# A nanobody against a HAD family phosphatase

The target was a HAD family phosphatase from Micromonosporaceae, possibly a single domain of the protein: MTVLAFDLGGVLFTDGTAEFAAHLHDDHGVDLAQARHLLTGPLGSAYRRGELTRDAFWHAFRQALGLSVPADELAARWIDGYRLDSGTRDLIRQLSRHHGVYYLSDNVAERVDAVERRHRFLGLFTGGVFSHEAGVRKPDPRIYQVLLDRTGVEARHVVYIDDKDWALVPAAALGMTTILFRGSGHLRRELVRLGLLPGDQ

The starting binder was a nanobody of 114 residues: QVQLQESGGGLVQAGGSLRLSCAASGSISRILVTGWYRQAPGKQREFVAISSGEDADYAGSVKGRFTISRDNAKNTVYLQMNSLEPEDTAVYYCNVITRRGAYWGQGTQVTVSA

Backbone model:
Amino acid sequence: MTVLAFDLGGVLFTDGTAEFAAHLHDDHGVDLAQARHLLTGPLGSAYRRGELTRDAFWHAFRQALGLSVPADELAARWIDGYRLDSGTRDLIRQLSRHHGVYYLSDNVAERVDAVERRHRFLGLFTGGVFSHEAGVRKPDPRIYQVLLDRTGVEARHVVYIDDKDWALVPAAALGMTTILFRGSGHLRRELVRLGLLPGDQ
Amino acid sequence: QVQLQESGGGLVQAGGSLRLSCAASGSISRILVTGWYRQAPGKQREFVAISSGEDADYAGSVKGRFTISRDNAKNTVYLQMNSLEPEDTAVYYCNVITRRGAYWGQGTQVTVSA
Repeated sequence: MTVLAFDLGGVLFTDGTAEFAAHLHDDHGVDLAQARHLLTGPLGSAYRRGELTRDAFWHAFRQALGLSVPADELAARWIDGYRLDSGTRDLIRQLSRHHGVYYLSDNVAERVDAVERRHRFLGLFTGGVFSHEAGVRKPDPRIYQVLLDRTGVEARHVVYIDDKDWALVPAAALGMTTILFRGSGHLRRELVRLGLLPGDQ
Repeated sequence: QVQLQESGGGLVQAGGSLRLSCAASGSISRILVTGWYRQAPGKQREFVAISSGEDADYAGSVKGRFTISRDNAKNTVYLQMNSLEPEDTAVYYCNVITRRGAYWGQGTQVTVSA
């Protein structure tokens, strides 16, 4: 029995991180590379692993960049970039009729809570793994093993979809089938090729 | 309550090396993220190096020359600075981040002469 596992940012949703960094640069004069580094490097990693409270993260972030903007405003702007891809949602809904569907996502609790309130997206899935709950993130092989344990199937029965080629590497090494996400149209064609959706869809 | 004390700065000729230390004292919980920043006269504070347990990253201008490390038993963070250039002249600040707090040192001067 085949199950499917999906990244969220860049797949079901837009990622929003590059847009947020650009906002900080354009509106607050922050060096773009420095903003991106804090969001995606060791500080942002610790936050996505659930190691830092929201307050510790935003305090460190604001201090490193010399920002006086309130944390709630910064968080809201980052979260607003996380916009639903309805084409991918519709494919997930269609797949869920005959397959277990799971998420595997690097995220932070604050964004997940806000996006769930906005979109009720968790109901699309059988289950899933968030980095902030698991304490590890992609591409650490351990988070892929947590996913496998949660699905209850062997890796050869998992199809993993992610928009980042580096995130596919540990999945493939464990024996999962991988798809590099290039939009919902491309994803549909790949799913048809694998026999997971009908060819007339 | 938590205090960070940087040391190891000073005057060095171009091409030389320095090792900065940053010792955390007081009641500090587990250190999760560490960093070094610097500020030259008339410039904004800029990122130098940052690490969390598995990862380290560096500003492009120091990559390959500087190495961040730490000793968890001593609650001490280090910056090894090799092949120093006059453009590295600045006050260097360490940063230590725990689950619920972020702390900064008062800085140590590094001066690199031609």

The site comprised helical stretches of the target between Gln34 and Ala64, together with nearby loop residues, notably Gly50 to Thr53. The nanobody met it with all three CDR loops and part of its framework. Residues are numbered sequentially along each chain, not by an antibody convention.

All structures were computed rather than measured, and every statement about binding is a prediction drawn from the modeled interface. Each variant was made from, and compared with, the best design up to that point, called the parent.

## CDR2 and CDR3 on either side of target Arg49

The first substitution, Asp55Glu, changed a CDR2 residue that only grazed target Pro42, Ser45 and Arg49. The variant was predicted to bind far better and became the parent. Glu55 formed a hydrogen bond to Ser45 and a salt bridge with Arg49. The extra methylene probably brought the carboxylate within reach of partners for which aspartate was too short.

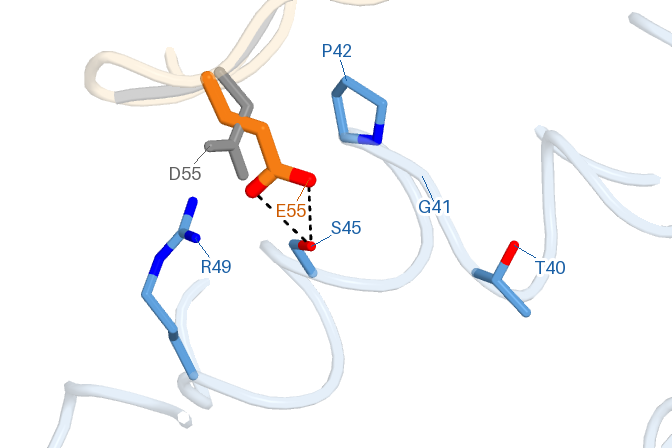
Asp55Glu beside target Pro42, Ser45 and Arg49, with the old side chain in gray, the new one in orange and target residues in blue. Here and below, any dashes link polar atoms that lie close in one sampled model; the text follows the consensus of the predictions, so the two can differ.

Thr98Arg/Arg100Tyr altered CDR3, where Thr98 had brushed target Leu52 and Ala56 and Arg100 had rested on target Thr53. The pair was predicted to impair binding and was dropped. The new side chains made much the same contacts as the old, but binder Ser52, in CDR2, lost a hydrogen bond to the backbone of target Pro42. A small shift of the nanobody may have been responsible.

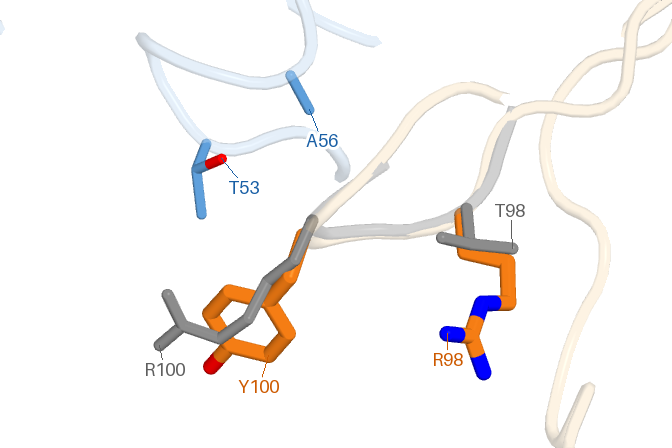
Thr98Arg/Arg100Tyr with target Thr53 and Ala56.

Ser52Arg/Ala102Asp involved both loops. Binder Ser52 had hydrogen-bonded to target Arg49 and the Pro42 backbone, while Ala102 had lain against target Ala60. This variant was predicted to bind better, and both substitutions were carried forward. Arg52 gave up the serine's hydrogen bonds but stretched across target Pro42, Ala46 and Arg49 and formed a salt bridge with Glu51. Asp102 kept the Ala60 contact and added packing and a hydrogen bond with target His59. These gains apparently outweighed the cost of placing Arg52 near the like charge of Arg49, although neither substitution could be credited alone.

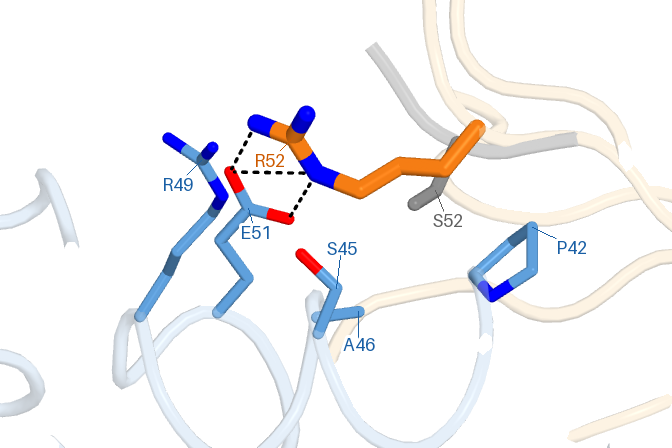
Ser52Arg with target Pro42, Ala46, Arg49 and Glu51.

## CDR3 and the target helix bearing His59

Gly101Val added a branched side chain at a CDR3 position that had made only slight contact with target Ala56. Predicted binding was far worse, so the glycine stayed. Val101 lay instead at the fringe of target His37, on another part of the site, which suggested a rearrangement. Glycine can adopt backbone angles that are unfavorable for valine, and the loop may have depended on that freedom.

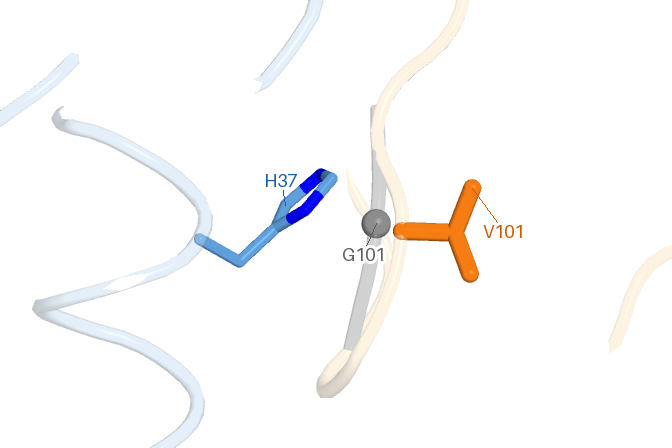
Gly101Val near target His37, with the parent laid onto the variant's pose.

In Ile50Leu/Asp102Trp, the residues replaced were a CDR2 isoleucine that lay against target Pro42 and Leu43 and the aspartate bonded to His59. The variant was predicted to bind much worse and was set aside. Trp102 still hydrogen-bonded to His59 and spread over target Asp55 and Ala56, but no longer touched Ala60. Leu50 lost Leu43, and binder Trp104, in the framework, lost target Ala64. Either substitution could have loosened this hydrophobic packing, for which the indole's new contacts apparently did not compensate.

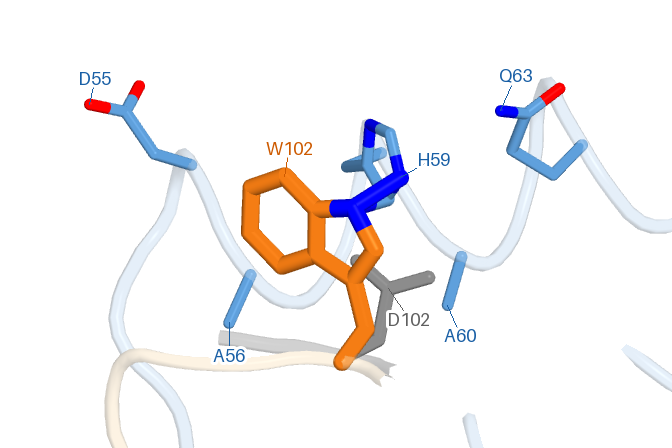
Asp102Trp with target Asp55, Ala56, His59 and Ala60.

Gly101Tyr/Asp102Arg put large side chains in place of the glycine near target Ala56 and the aspartate on His59 and Ala60. It too was predicted to bind far worse, and the parent stood. The variant could not be placed reliably on the target, leaving no contacts to interpret. Loss of the glycine, added bulk and charge reversal were all plausible causes.

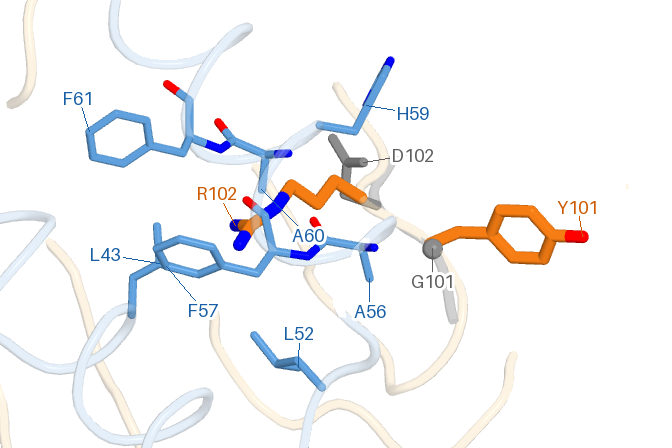
Gly101Tyr/Asp102Arg laid onto the parent's pose, with target residues including Leu52, Ala56, His59 and Ala60.

Asp102Glu lengthened the side chain that met target His59 and Ala60 by one methylene, keeping its charge. Even this modest change was predicted to impair binding severely, and it was not kept. Glu102 retained the hydrogen bond and the Ala60 contact but no longer packed against His59. The shorter aspartate probably allowed a closer fit, though that difference hardly explained so large an effect. The same lengthening had thus given opposite results at binder positions 55 and 102.

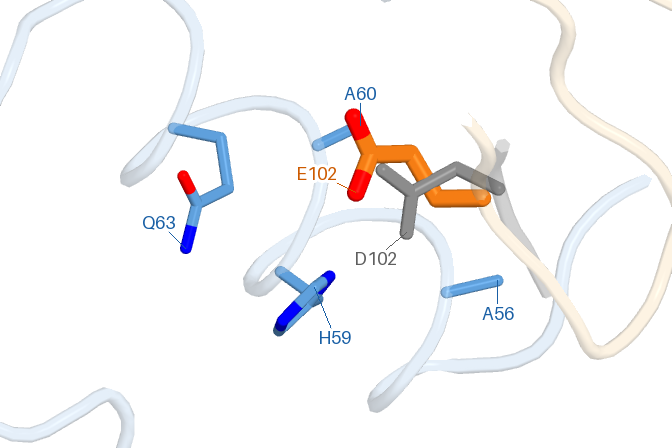
Asp102Glu with target Ala56, His59, Ala60 and Gln63.

Thr98Tyr/Gly101Leu enlarged two residues that had only skimmed the target, both near its Ala56 and the threonine also near its Leu52. The prediction was for far worse binding, and the variant was discarded. No dependable pose emerged. The tyrosine's share was unknown, but every variant lacking Gly101 had fared badly, consistent with a loop that needed glycine there.

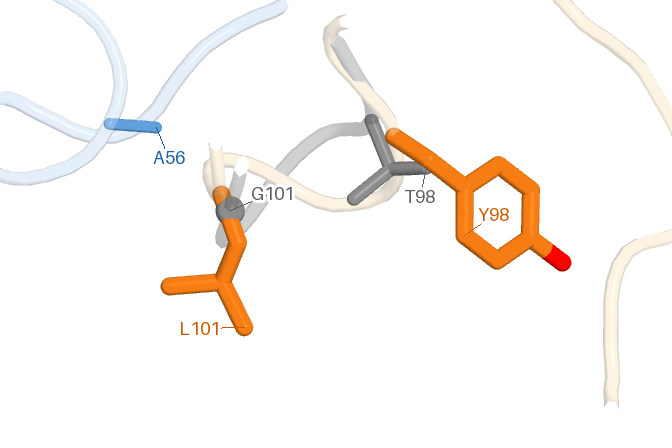
Thr98Tyr/Gly101Leu laid onto the parent's pose near target Ala56.

Arg100Asp shortened the side chain resting on target Thr53 and reversed its charge. This variant was predicted to bind far worse, and the arginine remained. Its placement was again uncertain, so contacts offered no explanation. Aspartate may have been too short to cover Thr53, or its charge unwelcome near target Glu51 and Asp55.

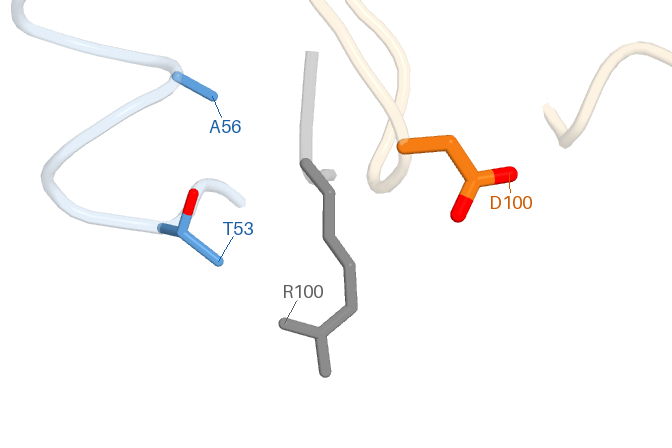
Arg100Asp laid onto the parent's pose, with target Thr53 and Ala56.

## Polar contacts at target His37 and the Gly50 to Thr53 loop

Asp57Ser/Arg99Thr replaced two hydrogen-bonding residues. In CDR2, Asp57 had bonded to target His37 and lain against Pro42. In CDR3, Arg99 had bonded to the backbone of target Gly50 and Glu51 and, through its own main chain, to Thr53. The pair was predicted to impair binding greatly and was not retained. The nanobody adopted a different pose, with Ser57 bonded to target His59 and Thr99 just reaching Gln34. One or both of the original residues had probably helped to fix its orientation.

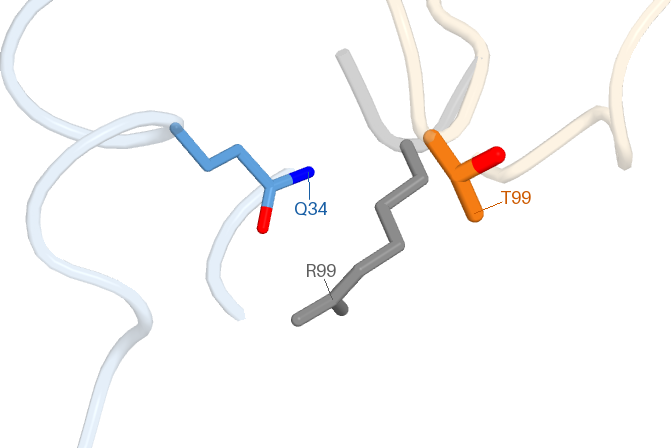
Arg99Thr near target Gln34, with the parent laid onto the variant's pose.

Arg52Leu/Thr98Val exchanged polar side chains for hydrophobic ones. Binder Arg52 had spanned target Pro42, Ala46 and Arg49 and paired with Glu51, whereas Thr98 had only light contact with target Leu52 and Ala56. Much worse binding was predicted, so the parent was unchanged. The complex could not be modeled with confidence. Leucine could not have kept the salt bridge, but the loss of the threonine hydroxyl may also have mattered.

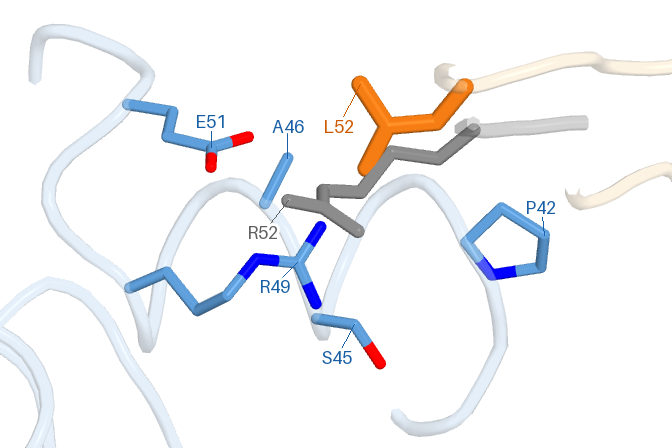
Arg52Leu with target Pro42, Ala46, Arg49 and Glu51.

## Packing around target Leu52, Thr53 and Pro42

Leu32Ile moved the branch point of a CDR1 side chain that sat against target Glu51 and Leu52. The substitution was predicted to improve binding and entered the parent. Ile32 touched the same residues, so the contacts did not reveal why. Branching nearer the backbone may have given a snugger fit or a steadier loop.

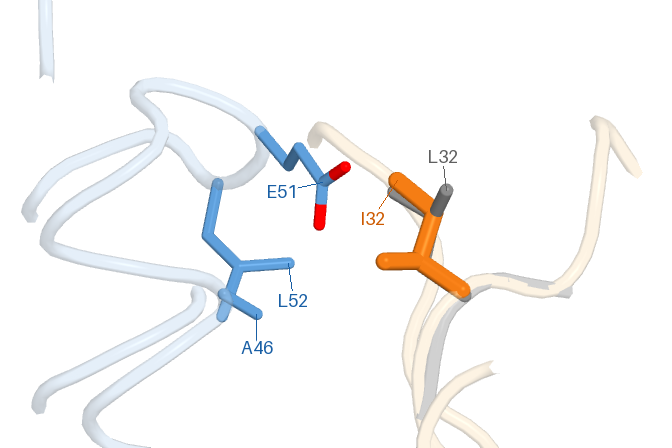
Leu32Ile with target Ala46, Glu51 and Leu52.

Arg100Tyr, this time alone, replaced the arginine lying on target Thr53. Predicted binding was essentially unchanged, and the arginine was kept. Tyr100 covered Thr53 as well, suggesting that a large side chain served here without a positive charge. The result also pointed to Thr98Arg as the likelier liability in the earlier pair, although the parent had since changed.

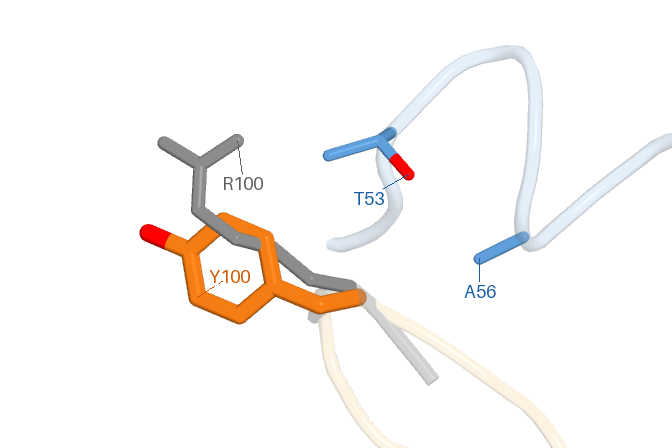
Arg100Tyr with target Thr53 and Ala56.

Ala56Arg introduced a long, charged side chain at a CDR2 position that had marginal contact with target Pro42. The variant was predicted to bind about as well as the parent and was not adopted. Arg56 likewise only grazed Pro42, and probably pointed mostly into solvent.

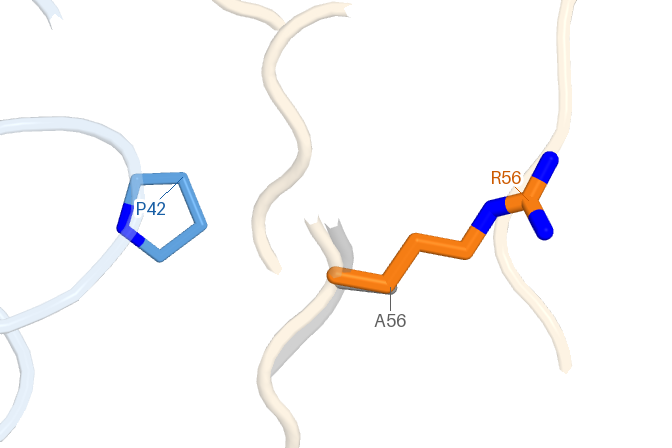
Ala56Arg beside target Pro42.

Arg99Tyr/Asp102Phe placed aromatic rings where the arginine had bonded to target Gly50 and Thr53 and the aspartate to His59. Binding was predicted to be far worse, and neither substitution was kept. No reliable complex was obtained. Neither ring could be expected to reproduce the original side-chain hydrogen bonds, but their separate effects were unresolved.

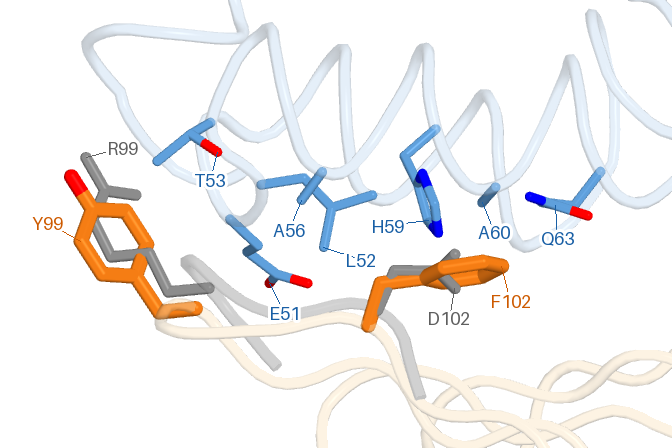
Arg99Tyr/Asp102Phe with target residues including Glu51, Thr53, His59 and Ala60.

## The assembled interface

The best design was Leu32Ile/Ser52Arg/Asp55Glu/Ala102Asp: QVQLQESGGGLVQAGGSLRLSCAASGSISRIIVTGWYRQAPGKQREFVAISRGEEADYAGSVKGRFTISRDNAKNTVYLQMNSLEPEDTAVYYCNVITRRGDYWGQGTQVTVSA

It had a confidently modeled interface and was predicted to bind far better than the starting nanobody.

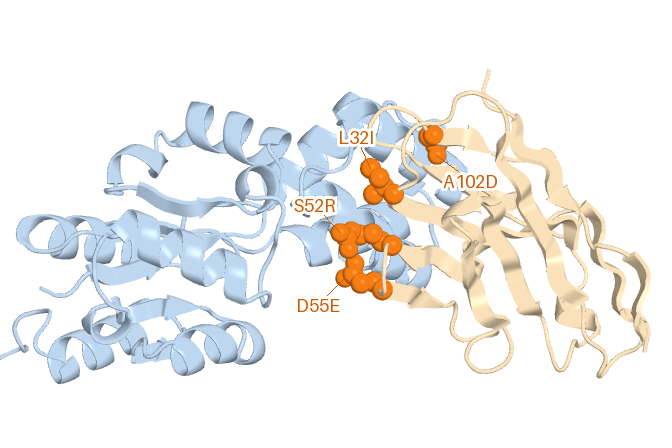
The final complex, with the target in pale blue, the binder in pale orange and the side chains that differ from the start as orange spheres.

The predictions favored a binder with hydrophobic contacts flanked by polar side chains of the right length. Binder Ile32 and Ile97 covered target Leu52, with isoleucine preferred to leucine at 32, and Ile50 met target Pro42. The framework residues Tyr37, Phe47 and Trp104, which were never varied, lay against target Gln34, His37, Gln63 and Ala64.

In CDR2, the favored residues were a long acid at 55, an arginine at 52 reaching target Glu51, and an aspartate at 57 for target His37. Glu55 kept its bond to target Ser45 in the final model, though not its salt bridge. In CDR3, they were Arg99 along the target's loop backbone, a large residue at 100 over Thr53, glycine at 101 and a short acid at 102 for His59. The evidence for binder positions 50, 52, 57, 98 and 99 came only from paired substitutions.

The predictions argued against adding a side chain at 101, lengthening the one at 102 or placing aspartate at 100, and less directly against replacing Thr98. Added size alone brought no predicted benefit; it appeared useful where a side chain could reach a complementary partner without disturbing the surrounding fit.